User: My target is bacterial adenosylmethionine decarboxylase: MEKIEFAGSIERSDAPARMAKGTHLLVDLIGAHGTGDIDLVRQALIDCTEAASATLIDIRLHHFEPGGGITGIAVLAESHISIHSWPEHLFAAIDLFMCGNADPRRALPVLNGSFRPDKMITRECRRGLD

My starting design is an 86-residue minibinder: DEEDEEEREEFREAILAYIRFARRAIRRAAGRDPRAYQRLRNNWANAIRMLRQFNERYGYFDYDPEETEPTPEEEERDYQEFLRLQ

In silico complex, binder last:
């Protein structure tokens, strides 16, 4: 499992993480499986929310066609998780934005276990710095 | 450099935090929710593999299986609770 590459933070700060209003992760799942399975995607978003210590408010997913791509969002008390998938390319792009005590990095093992990608590329951006 | 090392350490700590969360969640699910139990065990195992790969790649050597892996007694207890619900 050749799995996690860190491209570093896109927008680094000298400030401690506590001073940021939120943490934004951009995640590319390359060689991923099940990204066109709407039930798997829904459950993965639920599991990511729990792993990150966030609170789920709602999930809205749109399946473009059976076996095709899925786009959607989990609305959280702490902000959101979004997904857009391309099953024909074995790929999904995921955006996790969370504030407060929630930590989106804790959801990365859920994404890895749910979609079993060949490679997971993450980029982190801290939002709301003084 | 120092900032890159801080980011790597924060990421490593998040994976460890997930592993500890998953260990507790497996215990809760074993007595209540067989489907969640199975998903959590899968995700927990994958998180341990991620941590091992991360540690090897970035030179971390203080992995502690007692803090991350269940004891044989804990594993047997959780499995028997899971079976009770089948």
């Amino acid at each position: 499992m050749e799995k996690i590459e860190f491209a570093g933070s896109i927008e680094r700060s000298d400030a401690p993480a506590r001073m940021a209003k939120g943490t934004h992760l951009l995640v590319d799942l390359i060689g991923a499986h099940g990204t066109g399975d709407i039930d798997l995607v829904r459950q993965a978003l639920i599991d990511c929310t729990e792993a990150a210590s966030a609170t789920l408010i709602d999930i809205r997913l749109h399946h473009f066609e059976p076996g095709g791509g899925i786009t959607g969002i989990a609305v959280l008390a702490e902000s959101h998780i979004s997904i857009h998938s391309w099953p024909e390319h074995l790929f999904a792009a995921i955006d996790l934005f969370m504030c407060g005590n929630a930590d989106p990095r804790r959801a990365l093992p859920v994404l890895n276990g749910s979609f079993r990608p060949d490679k997971m590329i993450t980029r982190e951006c801290r939002r709301g710095l003084d | 450099d120092e900032e890159d090392e801080e980011e790597r350490e924060e990421f490593r700590e998040a994976i460890l935090a997930y592993i500890r969360f998953a260990r507790r969640a497996i215990r809760r699910a074993a007595g209540r929710d067989p489907r969640a139990y199975q998903r959590l065990r899968n995700n927990w195992a994958n998180a341990i593999r991620m941590l091992r790969q991360f540690n090897e790649r970035y030179g971390y050597f203080d992995y502690d299986p007692e803090e991350t892996e269940p004891t044989p007694e804990e594993e047997e207890r959780d499995y028997q609770e899971f079976l009770r619900l089948q």

How does it sit?

Advisor: Two helices make the contacts. On the first, binder F11, A14, A17 and Y18 lie along the target helix spanning R105 to S114. On the second, binder N42, N46, A47 and M50 meet that same helix, while R39 pairs with target D47. All structures and mutation effects here are inferred from predictions, not measured.

User: Binder E10 forms salt bridges with target R105 and R126, and binder N43 only grazes the target. What is the expected affinity change for E10R+N43Y?

Advisor: An increase, making this mutant the incumbent, the design to build on. Binder Y43 hydrogen-bonds to target D47 and S114 and packs against D47, V110 and G113. Binder R10 pairs with target E124 but sits near the positive R105 and R126. The tyrosine plausibly fills an underused patch, though neither mutation is tested alone.

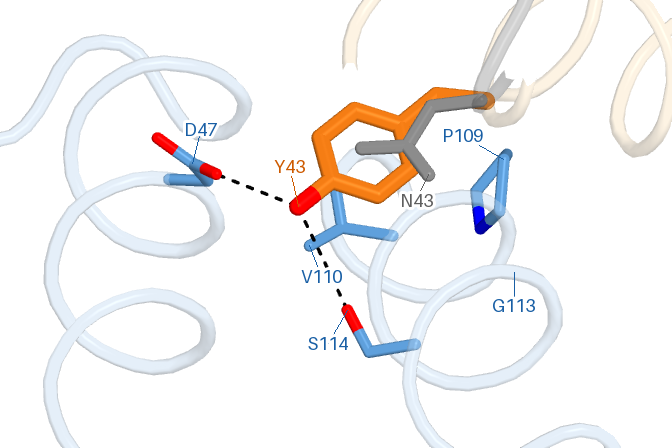
N43Y by target D47, V110, G113 and S114, with the old side chain gray, the new orange and target residues blue. The close-ups each come from a single predicted structure, whose polar contacts are dashed; the description keeps to bonds found in a majority of the models.

User: Binder F11 rests on target L108, and binder A14 on target R105. Is F11S+A14Y worth trying?

Advisor: Probably not; binding is predicted to fall sharply. No reliable pose emerges. Losing a hydrophobic ring and crowding a close contact could both contribute.

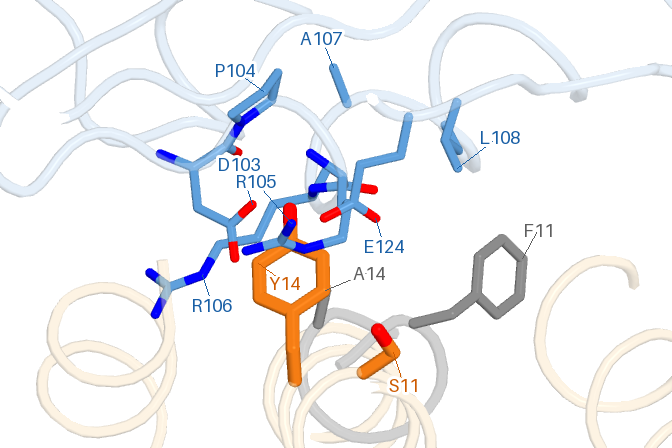
F11S+A14Y laid onto the earlier pose, by target R105 and L108.

User: Binder A17 touches target R106, while binder R39 meets target Q43 and D47. Tag A17Y+R39Q as better, worse or tie.

Advisor: Worse, by a large predicted margin, with uncertain placement. Glutamine cannot keep the salt bridge, and tyrosine may not fit where alanine does.

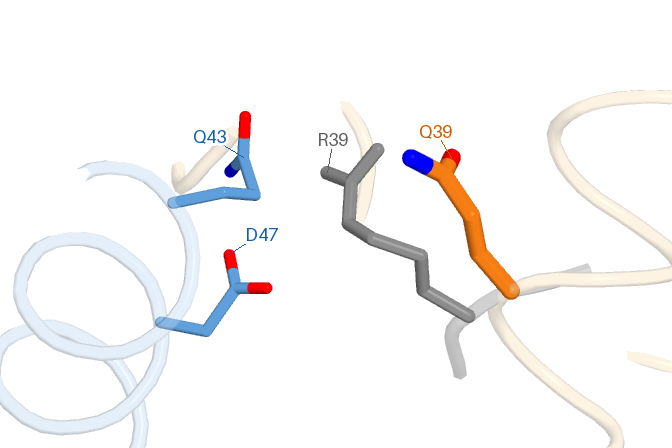
R39Q laid onto the earlier pose, by target Q43 and D47.

User: Binder N46 hydrogen-bonds to target N112 and touches G113; binder F61, in a loop, has no steady contact. Claim: N46S+F61P beats the incumbent. Agree?

Advisor: Agree, it is predicted to bind better and becomes the incumbent. Binder S46 packs against target N112 and hydrogen-bonds to the G113 backbone, which may suit a shorter side chain. Binder P61 makes no lasting contact either, but could help by stiffening its loop.

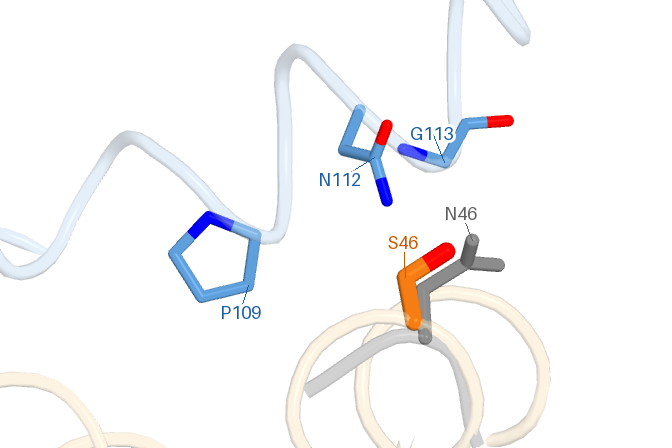
N46S by target P109, N112 and G113.

User: Binder E7 lies against the like-charged target E124, and binder Y18 against target A51, P109 and V110. Up, down or flat for E7A+Y18K?

Advisor: Down, steeply, in predicted binding. There is no trustworthy pose, but a charged lysine seems a poor substitute for a ring on that nonpolar patch.

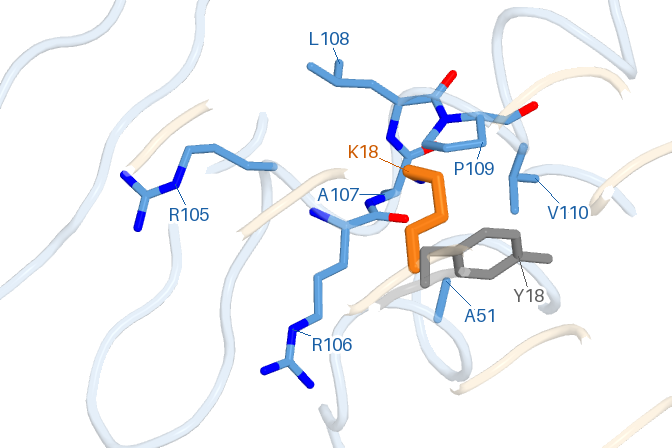
Y18K laid onto the earlier pose, by target A51, P109 and V110.

User: Quick question: at those same positions, does E7W+Y18S improve binding?

Advisor: No, it is predicted to bind far worse. The pose shifts: binder W7 hydrogen-bonds to target E124, S18 only brushes target R106 and P109, and binder N42 loses target G113. Serine is probably too small to cover the patch.

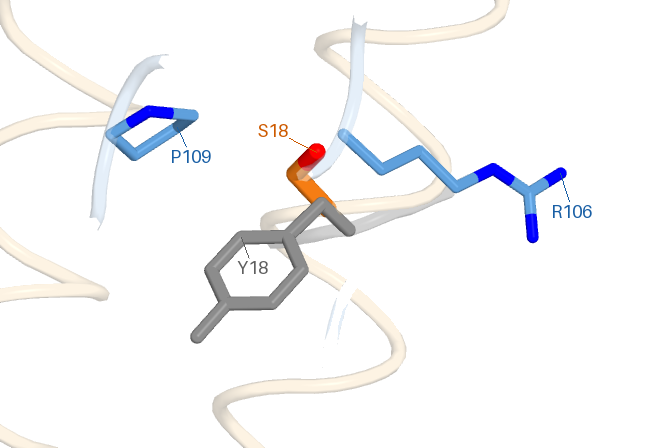
Y18S by target R106 and P109, with the old binder laid onto the new pose.

User: Binder A14 sits against target R105, and binder R39 pairs with target D47. What affinity change is expected for A14W+R39N?

Advisor: A large decrease, with no dependable pose. Tryptophan may crowd the target helix, while asparagine lacks arginine's reach and charge.

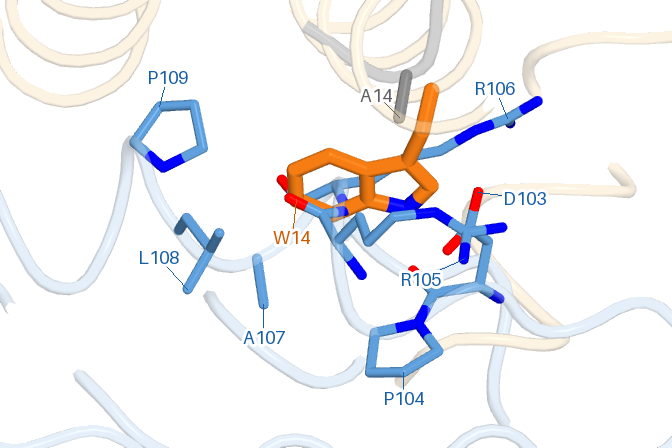
A14W laid onto the earlier pose, by target R105 and R106.

User: I'm thinking about Y18V+R39S, changing the binder's contacts with target P109 and D47, among others. Worth it?

Advisor: Probably not; predicted binding drops heavily and the placement is unresolved. Valine is hydrophobic but may be too short, though the lost salt bridge could also explain the drop.

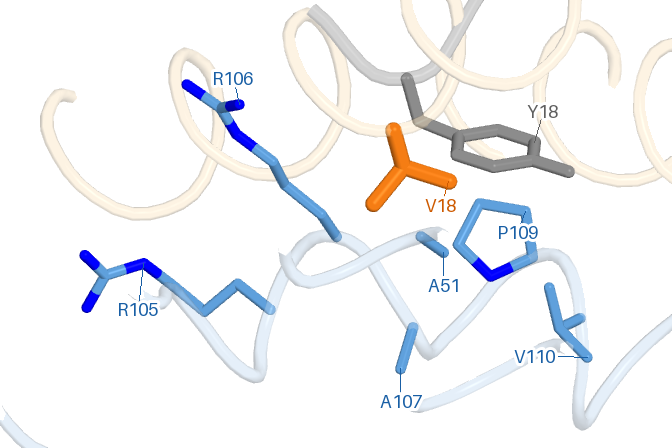
Y18V laid onto the earlier pose, by target A51, P109 and V110.

User: Binder A47 rests on target P109, and binder R39 bridges to target D47. Better, worse or tie for R39Q+A47V?

Advisor: Far worse, as predicted, without a credible pose. R39Q now fares badly with two different partners, which points toward the salt bridge, although valine could also crowd the proline.

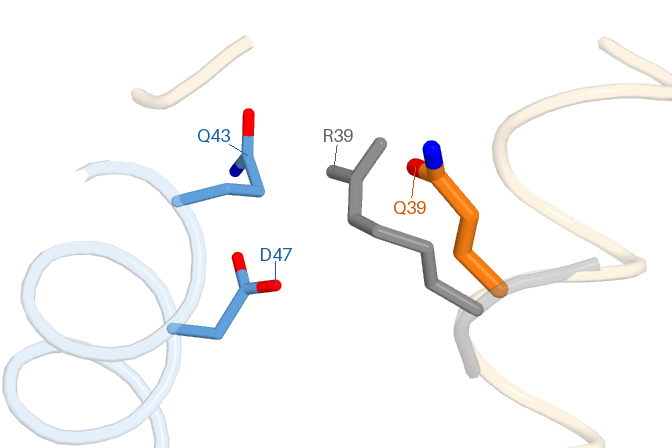
R39Q overlaid on the earlier pose, near target Q43 and D47.

User: Claim: E7R+A47G, changing the binder residues touching target E124 and P109, beats the incumbent. Agree?

Advisor: Disagree; predicted binding is about equal, so the incumbent stays. Binder R7 finds no steady partner, G47 only skims target P109, and binder M50 loses target M120. Either these contacts matter little, or relief of charge repulsion offsets their loss.

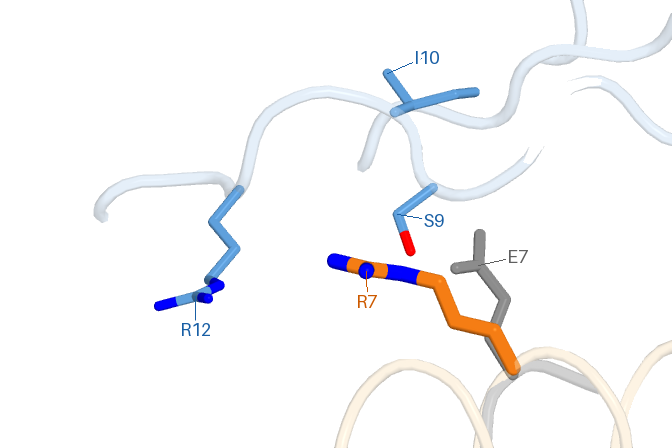
E7R by target S9, I10 and R12, with the old binder laid onto the new pose.

User: Binder Y18 covers target A51, P109 and V110; binder N42 hydrogen-bonds to the target G113 backbone. Up, down or flat for Y18K+N42T?

Advisor: Far down in predicted binding, with no settled pose. Lysine again seems ill-suited to the patch, and threonine may not reach the backbone.

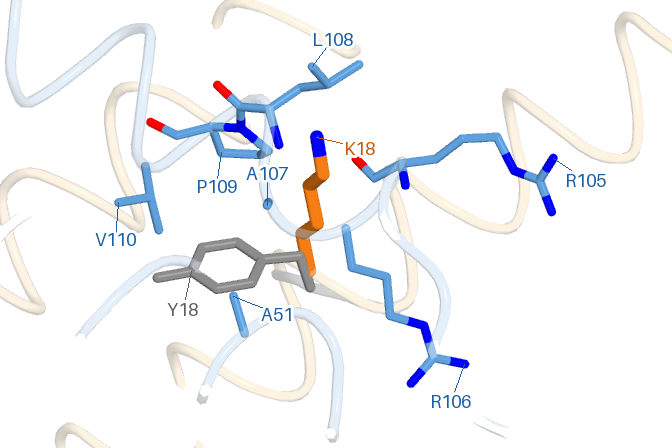
Y18K overlaid on the earlier pose, near target A51, P109 and V110.

User: Binder A17 meets target R106, and binder R39 meets target Q43 and D47. Does A17D+R39Y bind better?

Advisor: No, much weaker binding is predicted. Aspartate could in principle pair with target R106, but no reliable pose supports that. Tyrosine removes the positive charge facing target D47, a likely cost.

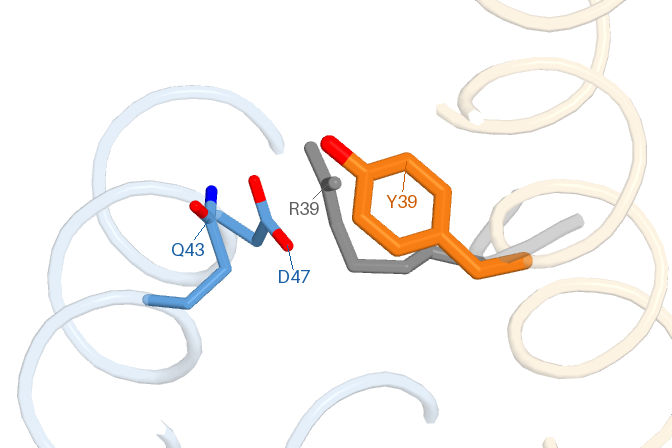
R39Y laid onto the earlier pose, by target Q43 and D47.

User: Binder S46 contacts target N112 and G113, and binder A47 target P109. What is the expected affinity change for S46G+A47G?

Advisor: None to speak of, so the incumbent stays. Both glycines hardly reach the target, and binder A17 and N42 lose their contacts. A new hydrogen bond from binder R49 to target N112 may compensate, but the contacts don't fully explain the tie.

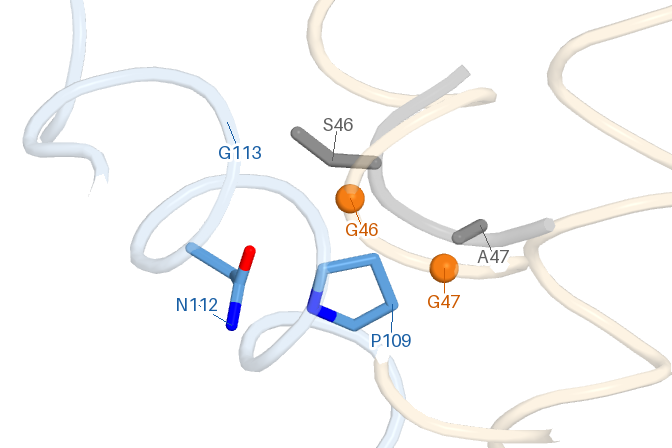
S46G+A47G by target P109, N112 and G113.

User: Binder F11 lies against target R105 and L108, and binder A14 against that same arginine. Is F11Q+A14W worthwhile?

Advisor: Probably not; a large loss of binding is predicted. The binder shifts, its Q11 meeting target F6 and its A17 leaving target R106. Binder W14 still touches target R105, so the added bulk, the missing phenylalanine or both may displace the helix.

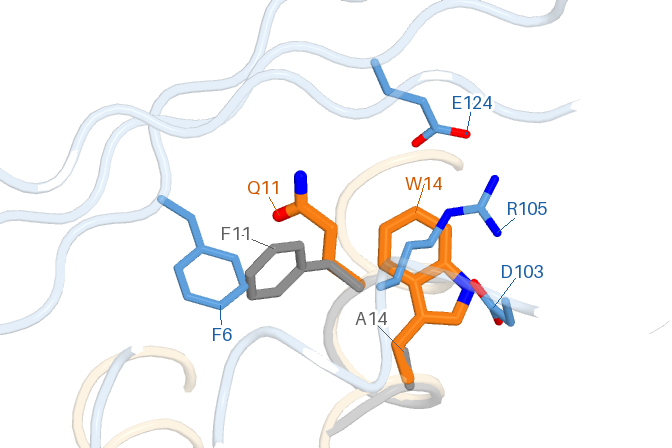
F11Q+A14W by target F6 and R105, with the old binder laid onto the new pose.

User: Binder R10 touches target R105, and binder Y43 hydrogen-bonds to target D47 and S114. Tag R10E+Y43K: better, worse or tie?

Advisor: Worse, by a wide predicted margin, and without a clear pose. Glutamate merely restores the starting residue, so suspicion falls on losing the tyrosine's packing and hydrogen bonds.

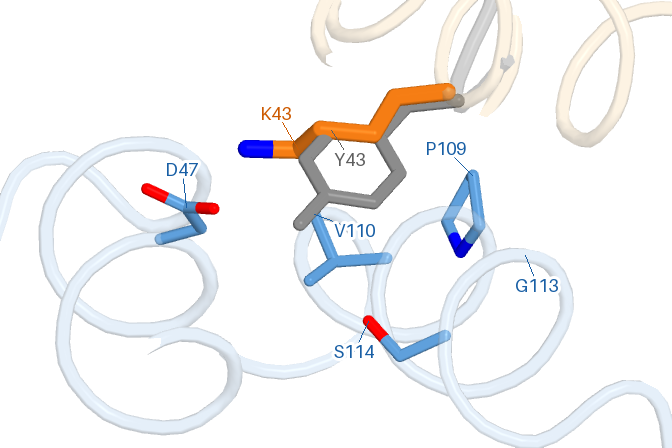
Y43K laid onto the earlier pose, by target D47, V110 and S114.

User: Binder A14 touches target R105, and binder Y43 covers target D47, V110 and G113. Claim: A14P+Y43E beats the incumbent. Agree?

Advisor: Disagree; it is predicted to bind far worse, with uncertain placement. Proline may disrupt the binder's first helix, and glutamate would probably repel target D47.

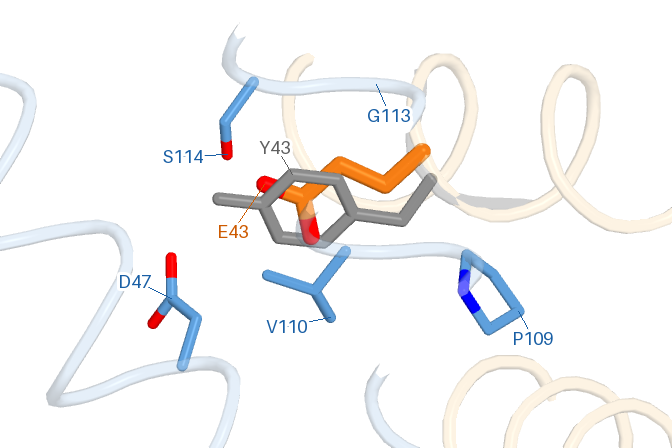
Y43E laid onto the earlier pose, by target D47, V110 and S114.

User: Which design comes out best?

Advisor: The one carrying E10R+N43Y+N46S+F61P, with a confidently modelled interface and far better predicted binding than the start: DEEDEEERERFREAILAYIRFARRAIRRAAGRDPRAYQRLRNYWASAIRMLRQFNERYGYPDYDPEETEPTPEEEERDYQEFLRLQ

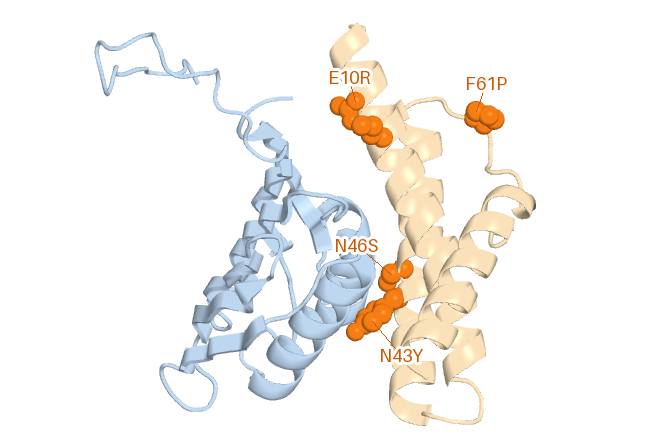
The final complex, target pale blue and binder pale orange, with side chains that differ from the start as orange spheres.

User: What does this target want from a binder?

Advisor: The predictions favor tyrosine at binder 18, over target A51, P109 and V110; arginine at binder 39, pairing with target D47; and tyrosine at binder 43, hydrogen-bonding to target D47 and S114. They also favor keeping binder F11 against target L108, with small residues at binder 14, 17 and 46, close to the target helix. Binder positions 7 and 47 show some latitude.

They disfavor bulk or proline at binder 14, short or charged replacements at 18, loss of the positive charge at 39, and charged residues at 43. Every mutant pairs two mutations, so each preference remains an inference, best supported where different pairings agree.